Editing an antibody Fv against a Reichenbachiella sulfur carrier protein

The surface that this antibody covered on the Reichenbachiella sulfur carrier protein was mostly loop, with a little strand and helix. It mixed aliphatic side chains with glutamines, asparagine and acidic residues. Every complex described here was a model, and the binding outcomes were predicted from those models rather than measured.

Target sequence: MKVKLNDREIQIHTENNQLIELMKTNQLYHESGIAVAINEEILPRTIWEQYQVQDNDNILIITATQGG

Starting Fv: VH: EVQLQQSGAELVKPGASVKLSCKASGYNFLIYNIHWVKQRPGRGLEWIGRINTYDGSTKYNEKFKSKATLTVDKPSSTAYMQLSSLTSEDSAVYYCARTRIVGRRELDYWGQGTTLTVSS VL: QAVVTQESALTTSPGETVTLTCRSSTGAVTTGYYANWVQEKPDHLFTGLIGGTSNRLPGVPARFSGSLIGNKAALTITGAQTEDEAIYFCALVSKYYTVFGGGTKLTVL

Modelled complex:
């Protein structure tokens, strides 16, 4: 399947569709200071470990900005 | 093998209540809403409502707000619909179906239906 | 309160292309509502075909496609087969609510 992650197209295997693993593999997982939007809708943090990406999902990892 | 297995046919008397079940298997129950749909011959499909299986929140078709109550049991991956104050108008086939809570909301899998007959 | 309108019945022949339409009473498919197409075969067998207006669901034959045509959602069957004889429901699905159309009975002769 194919998804967009921060505007980059990424191919993923349907059996490896966990959001958390996708974030870790792309060095985008942090325990704080980030939010996740799926197709412009915020995904509550408590669901991240459960969420399985869908084909053509548009995934946006939003980082908190600090002086910089 | 995504499955939504619904409870068996019900024969009930007017004025009673009934609780229908929809047991999910083969997927992550907590990232999908469960929808309930009524079908009567010649009447097409009527959306009753949906329950967010993660937080238990519900949305109802106004027509069914005083008729249906949707609940879930997370440990058993089972959604329930209770229908109250039954009349002959409630005789129908009832389906459950799923959509993602977040993401693309597709009605991809349906239960097999439960026939409810309300008669004296 | 939106009403979703579909053709009540259509007839086609094997190998032909047929298009079913789905219209909201508000005119156009509204923001936040996406068309879904669901097939009902005999014995109350419901199968999702299309979601997100144009996304073919896994396992659905390539002859089924979804699109927007003007202000209507459309299901197109390119090269209809006899097993495609069924009732096809349009559903407009949002974050909170869903509205079904009355269904289109497709006959393949």
């Amino acid at each position: 399947m194919k998804v967009k992650l921060n505007d980059r197209e990424i191919q993923i295997h349907t059996e490896n569709n966990q959001l958390i693993e996708l974030m870790k593999t792309n060095q985008l997982y942090h325990e704080s200071g980030i939010a996740v939007a799926i197709n412009e809708e915020i995904l509550p943090r408590t669901i991240w470990e459960q969420y399985q990406v869908q084909d053509n999902d548009n995934i946006l990892i939003i980082t908190a900005t600090q002086g910089g | 093998e995504v499955q939504l297995q619904q409870s068996g046919a019900e024969l009930v008397k007017p004025g009673a209540s009934v609780k229908l079940s929809c047991k999910a298997s083969g997927y992550n129950f907590l990232i999908y809403n469960i929808h309930w749909v009524k079908q009567r011959p010649g009447r097409g499909l009527e959306w009753i409502g949906r329950i967010n299986t993660y937080d238990g929140s519900t949305k109802y078709n106004e027509k069914f707000k005083s008729k249906a109550t949707l609940t879930v049991d997370k440990p058993s991956s089972t959604a329930y619909m209770q229908l109250s104050s039954l009349t002959s108008e409630d005789s129908a086939v009832y389906y459950c179906a799923r959509t993602r809570i977040v993401g693309r909301r597709e009605l991809d899998y349906w239960g097999q239906g439960t026939t409810l007959t309300v008669s004296s | 309160q939106a009403v979703v309108t579909q053709e009540s019945a259509l007839t086609t022949s094997p190998g032909e292309t047929v298009t079913l339409t789905c219209r909201s009473s508000t005119g156009a498919v509204t923001t936040g509502y996406y068309a879904n197409w669901v097939q009902e075969k005999p014995d109350h067998l419901f199968t999702g075909l299309i979601g997100g207006t144009s996304n073919r669901l896994p396992g659905v034959p390539a002859r089924f496609s979804g699109s927007l045509i003007g202000n209507k959602a459309a299901l197109t069957i390119t090269g209809a087969q006899t097993e495609d004889e069924a009732i096809y429901f349009c559903a407009l699905v949002s974050k909170y609510y869903t509205v079904f159309g009355g269904g289109t009975k497709l006959t393949v002769l």

Binder residues carry H: for the heavy chain or L: for the light chain, and target residues have no prefix. Numbering is sequential along each chain and follows no antibody scheme. Each variant was made from the best design so far, called the parent, and compared with it.

In the starting model, H:Asn28 and H:Ile31 of CDR-H1 met Gln50, while H:Tyr54 of CDR-H2 lay against Thr46 and Ile47. CDR-H3 set H:Val102 against Ile38, Glu41 and Leu43, and reached the stretch from Gln52 to Asp55 through H:Arg100 and H:Arg104. Glu41 formed salt bridges with H:Arg105 of the same loop and L:Lys95 of CDR-L3.

The first variant changed H:isoleucine 31 to glutamate and H:valine 102 to lysine, and it ranked far lower than the parent. The isoleucine had rested on Gln50 and Gln52, and the valine on the patch around Leu43. Placing charges at these nonpolar contacts probably carried a desolvation cost, but the variant could not be placed reliably on the target, and neither edit could be blamed alone.

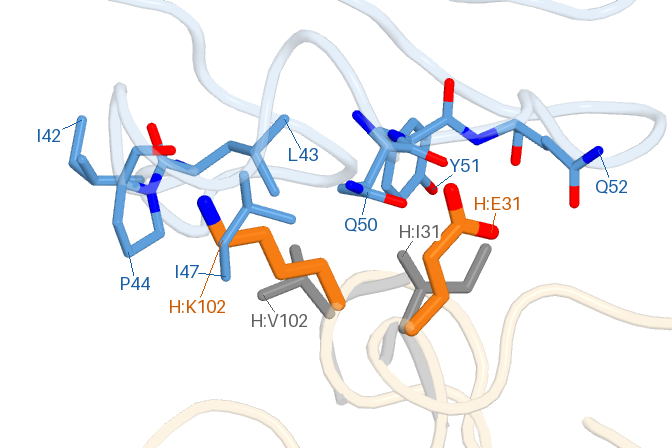
H:isoleucine 31 to glutamate and H:valine 102 to lysine, overlaid on the parent's pose near Leu43, Ile47 and Gln50, with old side chains gray, new ones orange and target residues blue. Each close-up shows one of several predicted models, with close polar atoms joined by dashes; a bond that most other predictions lack is treated as absent in the text.

With H:glycine 103 to threonine and H:arginine 105 to valine, computed binding went down sharply. The glycine had only grazed Ile38, Asn39 and their neighbors, where a branched side chain may not have fitted, and valine could not replace the arginine's salt bridge to Glu41. No dependable model emerged to distinguish these explanations.

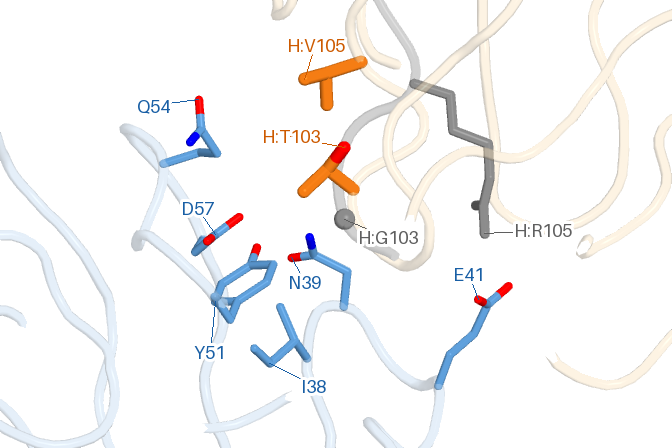
H:glycine 103 to threonine and H:arginine 105 to valine, with Ile38, Asn39, Glu41 and Tyr51.

The calculation strongly disfavored the combination of H:asparagine 28 to tyrosine, H:tyrosine 54 to phenylalanine and H:glycine 103 to aspartate. In the parent, the asparagine hydrogen-bonded to the side chain and backbone of Gln50, and the tyrosine to Thr46. The edits removed those binder groups and may have brought an acid close to Glu41, although the new arrangement was too uncertain to read.

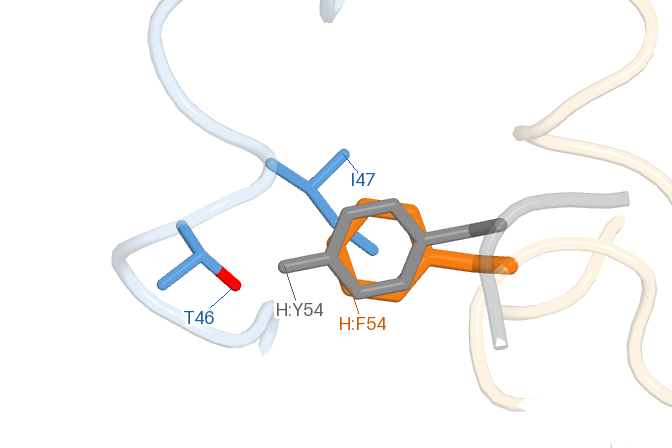
H:tyrosine 54 to phenylalanine beside Thr46 and Ile47.

Changing H:tyrosine 54 to tryptophan, H:arginine 105 to isoleucine and L:lysine 95 to histidine greatly reduced predicted binding. Glu41 lost its basic partners, and a larger ring had to be accommodated near Thr46 and Ile47. The loss of charge pairing was a plausible cause, but there was no trustworthy pose in which to check it.

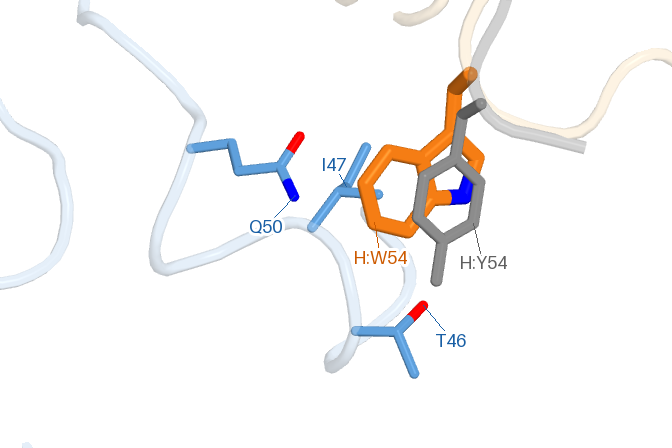
H:tyrosine 54 to tryptophan near Thr46, Ile47 and Gln50.

On its own, H:arginine 104 to asparagine ranked lower. The arginine had hydrogen-bonded to Gln54 through its main chain and had also bonded to the backbone of Asp55. A shorter side chain might have reached Asp55 less easily in this parent, but the complex was poorly defined and the contacts did not settle the matter.

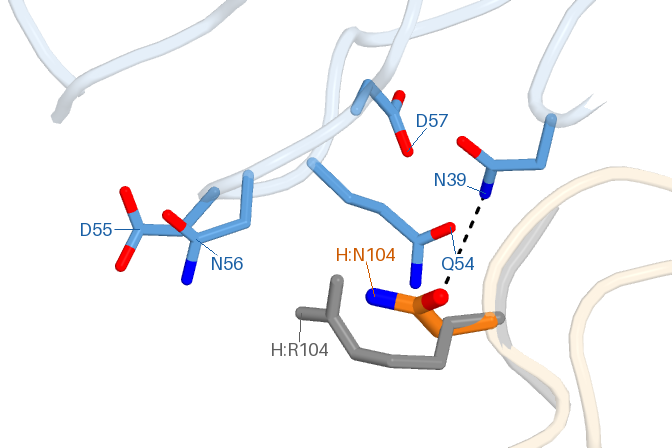
H:arginine 104 to asparagine, with Asn39, Gln54 and Asp55.

Another single edit, H:isoleucine 31 to arginine, was heavily disfavored. It replaced a compact hydrocarbon lying against Gln50 and Gln52 with a long, flexible cation, and no convincing placement resulted. The glutamines there seemed to serve as a packing surface, despite their polar tips.

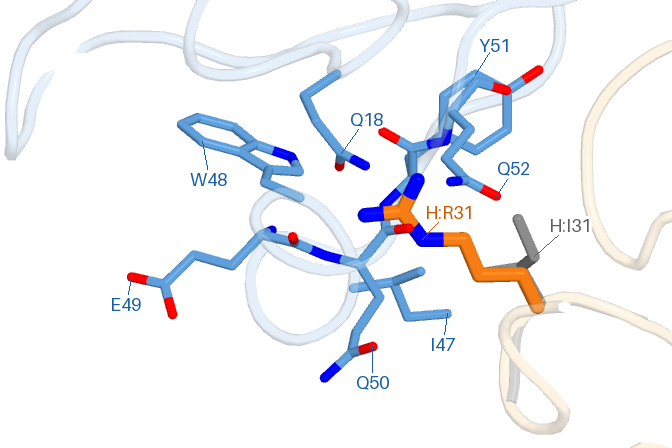
H:isoleucine 31 to arginine, overlaid on the parent's pose near Ile47, Gln50, Tyr51 and Gln52.

When H:tyrosine 54 to phenylalanine was made alone, predicted binding improved, and this variant became the parent. The ring stayed against Thr46 and Ile47 while the hydrogen bond to Thr46 disappeared. The hydroxyl apparently contributed too little to repay its removal from water. This also suggested that the earlier variant containing this edit had suffered from the accompanying changes at H:28 or H:103.

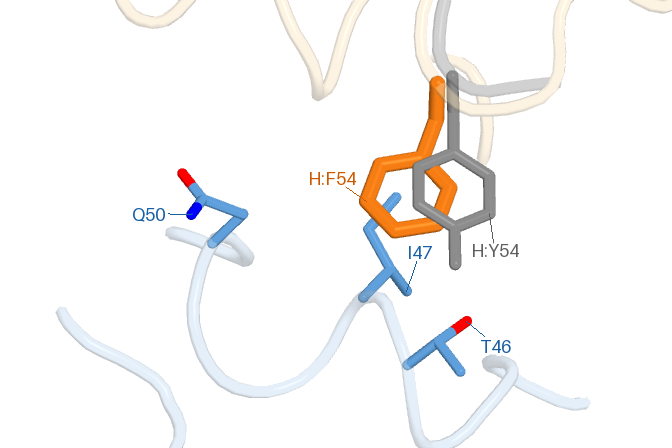
H:tyrosine 54 to phenylalanine, with Thr46, Ile47 and Gln50.

Computed binding fell steeply with H:isoleucine 31 to asparagine. In the new parent, the isoleucine touched Ile47 as well as Gln50 and Gln52. The variant gave no reliable geometry, but asparagine is uncharged and not much smaller than isoleucine, so the result pointed to a need for nonpolar character at this position.

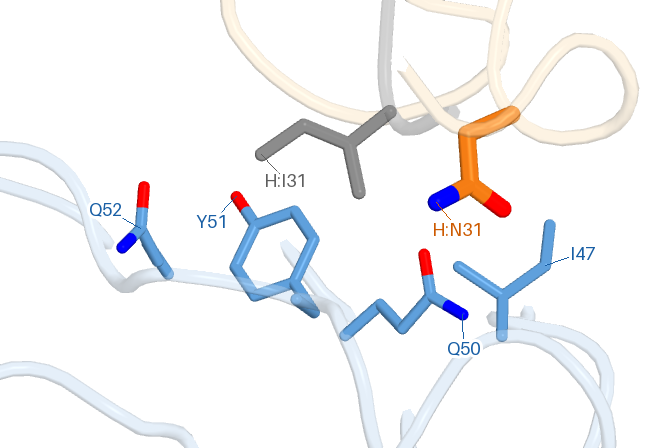
H:isoleucine 31 to asparagine near Ile47, Gln50, Tyr51 and Gln52.

A variant combining H:phenylalanine 54 to threonine, H:isoleucine 101 to asparagine and H:arginine 104 to asparagine was favored by the calculation, and all three edits were carried forward. H:Thr54 kept the contact with Ile47 but gave up Thr46, while H:101 in CDR-H3 remained at the fringe of Glu41 and Ile47. H:Asn104 lost the arginine's packing against Gln54, preserved the hydrogen bonds to Gln54 and Asp55, and also bonded to Asn39. Elsewhere, H:Ile31 gained contact with Tyr51. Since the H:104 edit had ranked lower by itself, either its effect depended on its neighbors or the other edits outweighed it.

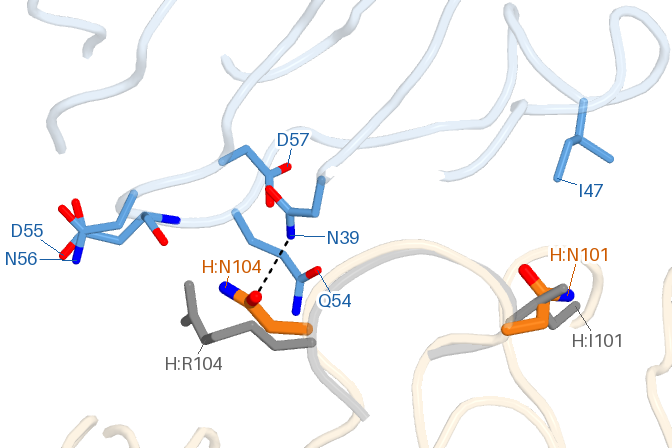
H:arginine 104 to asparagine and H:isoleucine 101 to asparagine, with Asn39, Ile47, Gln54 and Asp55.

Together, H:asparagine 28 to serine, H:isoleucine 31 to asparagine and H:threonine 54 to phenylalanine ranked far lower. In the parent, H:Asn28 bonded to Gln52 and the Gln50 backbone, H:Ile31 sat against Ile47, Gln50 and Tyr51, and H:Thr54 touched Ile47. Their replacements could not be located with confidence. The H:31 edit was the likeliest cause, given its earlier effect alone, though this variant did not isolate it.

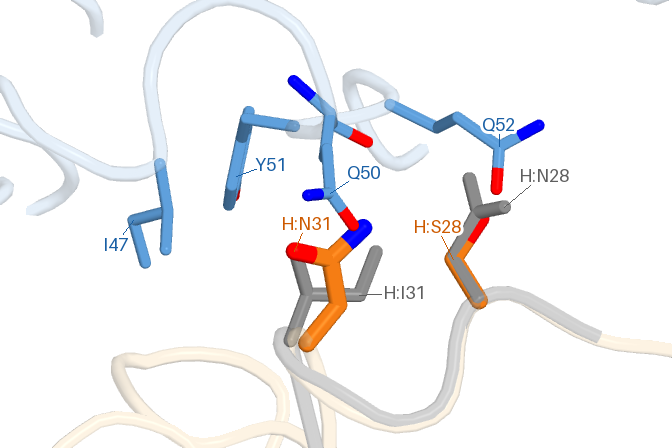
H:isoleucine 31 to asparagine and H:asparagine 28 to serine, overlaid on the parent's pose near Ile47, Gln50, Tyr51 and Gln52.

Predicted binding was much reduced by H:glutamate 106 to arginine with L:lysine 95 to tyrosine. The glutamate, in CDR-H3, had only brushed Gln54, whereas the lysine lay along Glu41 and paired with its charge. Losing that salt bridge may have been responsible, but the charge reversal could also have disturbed CDR-H3, and the model was too uncertain to decide.

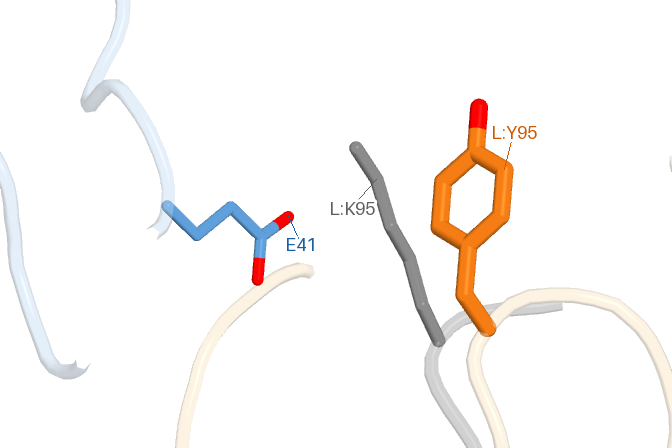
L:lysine 95 to tyrosine, overlaid on the parent's pose beside Glu41.

Taken alone, H:threonine 54 to phenylalanine lowered computed binding. The ring regained Thr46 and kept Ile47, but H:Ile31 lost its contact with Tyr51. Phenylalanine had ranked above tyrosine earlier, yet here it ranked below threonine, perhaps because the smaller residue let CDR-H1 settle more closely onto the target.

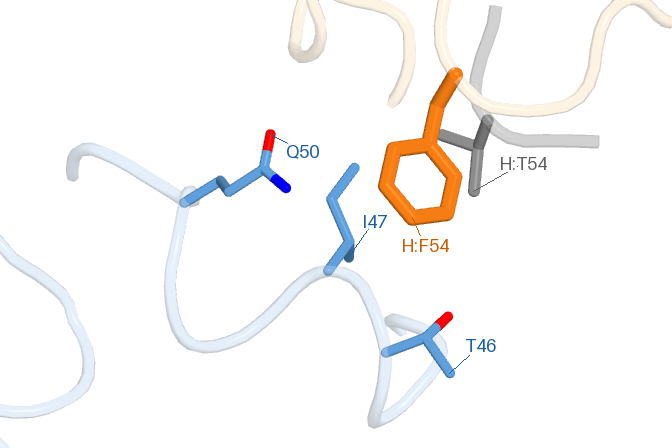
H:threonine 54 to phenylalanine, with Thr46, Ile47 and Gln50.

The pairing of H:leucine 30 to threonine with H:arginine 105 to aspartate was strongly disfavored. The leucine, in CDR-H1, had leaned on Gln50, and threonine offered less nonpolar surface. Aspartate put a like charge where Glu41 had had a salt-bridge partner. Repulsion was a reasonable inference, although no well-defined complex was available to show it.

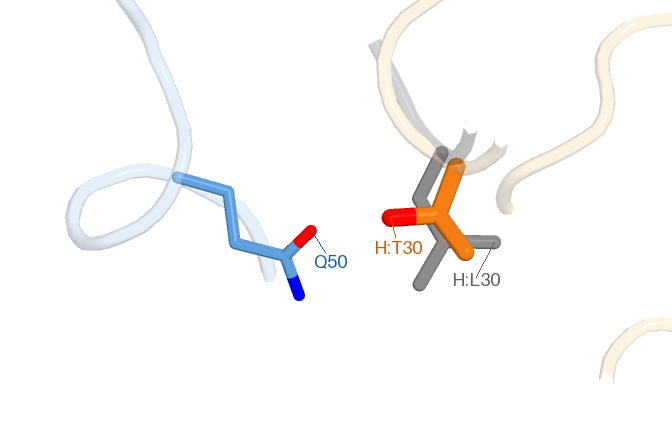
H:leucine 30 to threonine, overlaid on the parent's pose beside Gln50.

Computed binding went up with H:asparagine 28 to serine and H:leucine 30 to isoleucine, and this variant became the parent. The serine simply rested against Gln50, without the asparagine's hydrogen bonds to Gln50 and Gln52. The isoleucine kept Gln50 and also reached Ile47. Extra hydrophobic packing may have outweighed the lost polar bonds, but the two edits were not tested separately.

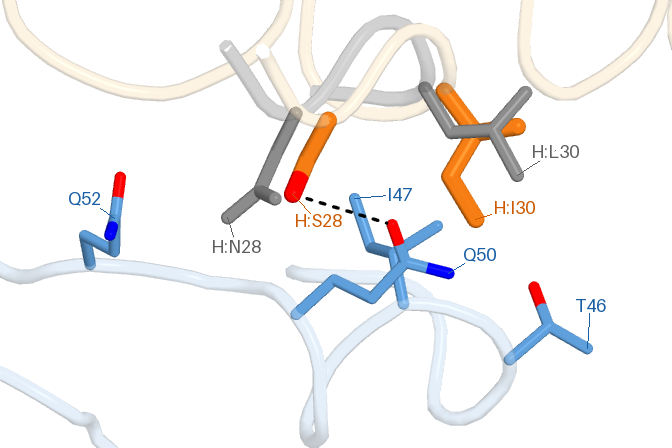
H:leucine 30 to isoleucine and H:asparagine 28 to serine, with Thr46, Ile47, Gln50 and Gln52.

The variant with H:valine 102 to threonine ranked far lower. Threonine still touched Ile38 and Leu43 but no longer lay against Glu41. The two side chains have almost the same shape, so the large penalty probably came from putting a hydroxyl in place of a methyl group on a largely hydrophobic patch.

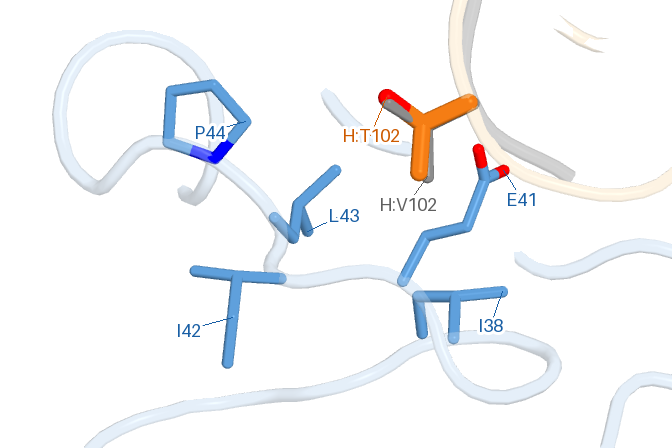
H:valine 102 to threonine, with Ile38, Glu41 and Leu43.

Made in this parent, H:isoleucine 31 to asparagine again cut predicted binding severely. The packing against Ile47, Gln50 and Tyr51 vanished, and the asparagine found no lasting contact of its own. H:Val102 also came away from Ile38 and Glu41, suggesting that H:Ile31 helped to seat the binder well beyond its own loop.

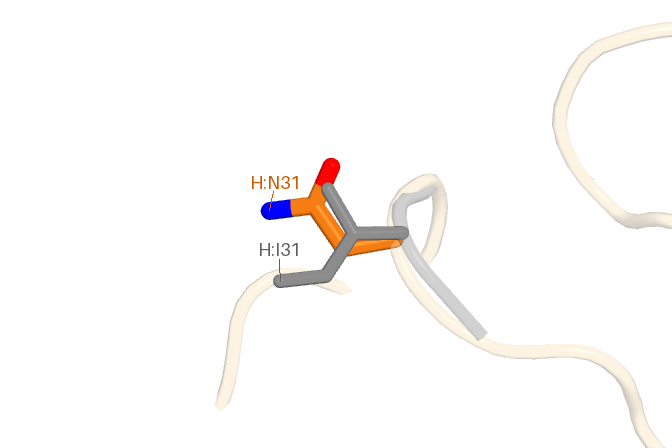
H:isoleucine 31 to asparagine, with the parent overlaid on the variant's pose and no target residue near enough to be drawn.

Combining H:threonine 54 to phenylalanine with H:arginine 105 to tyrosine sent computed binding far down. The phenylalanine spread across Pro44, Thr46 and Ile47, and the tyrosine hydrogen-bonded to Glu41 in place of the salt bridge. New hydrogen bonds also joined the H:Gly103 backbone to Asn39 and L:Asn55 to Asn56. These additions apparently did not make up for the lost charge pair and a ring already disfavored relative to threonine, though the share of each edit was unknown.

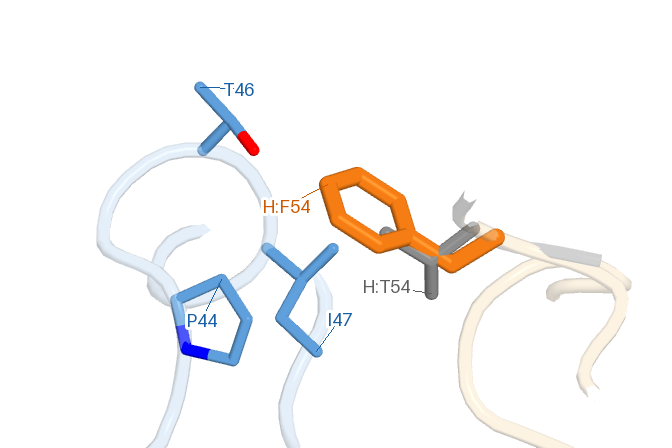
H:threonine 54 to phenylalanine, with Pro44, Thr46 and Ile47.

The best design overall was the one that introduced H:Ser28 and H:Ile30 while retaining H:Thr54, H:Asn101 and H:Asn104, with the light chain unchanged. It ranked far higher than the starting Fv in predicted binding, and its interface was modeled with moderate confidence.

Final Fv: VH: EVQLQQSGAELVKPGASVKLSCKASGYSFIIYNIHWVKQRPGRGLEWIGRINTTDGSTKYNEKFKSKATLTVDKPSSTAYMQLSSLTSEDSAVYYCARTRNVGNRELDYWGQGTTLTVSS VL: QAVVTQESALTTSPGETVTLTCRSSTGAVTTGYYANWVQEKPDHLFTGLIGGTSNRLPGVPARFSGSLIGNKAALTITGAQTEDEAIYFCALVSKYYTVFGGGTKLTVL

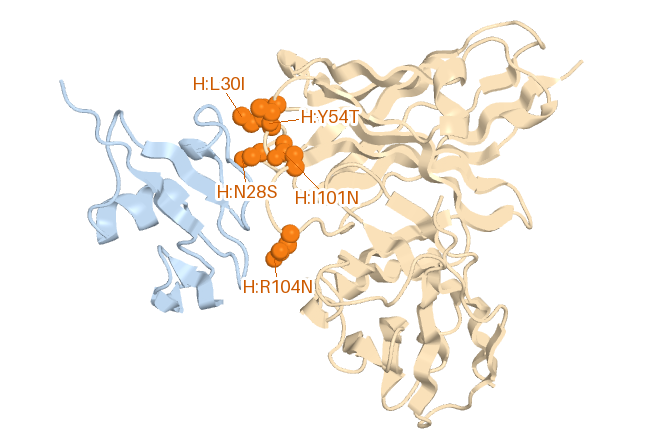
The whole final complex, with the target pale blue, the binder pale orange and the side chains that differ from the start as orange spheres.

Against this target, the predictions favored branched, nonpolar side chains at two anchors: H:Ile31 against Ile47, Gln50 and Tyr51, and H:Val102 against Ile38, Glu41 and Leu43. Around the first, they preferred a compact threonine to phenylalanine at H:54, and serine at H:28 together with isoleucine at H:30. They also favored keeping the positive charges of H:Arg105 and L:Lys95 beside Glu41, although those residues were only ever changed alongside others. Hydrogen bonds involving backbone completed the final interface, from H:Arg100 to the main chain of Gln52 and from the main chain of H:Asn104 to Gln54.

The clearest thing to avoid was polarity or charge at either anchor, even with the shape preserved. Variants that removed a basic partner of Glu41 or gave H:Gly103 a side chain also ranked far lower, always in combination with other edits. Added contacts did not reliably improve predicted binding, and some hydrogen bonds could be given up as long as the nonpolar anchors and the salt bridges stayed in place.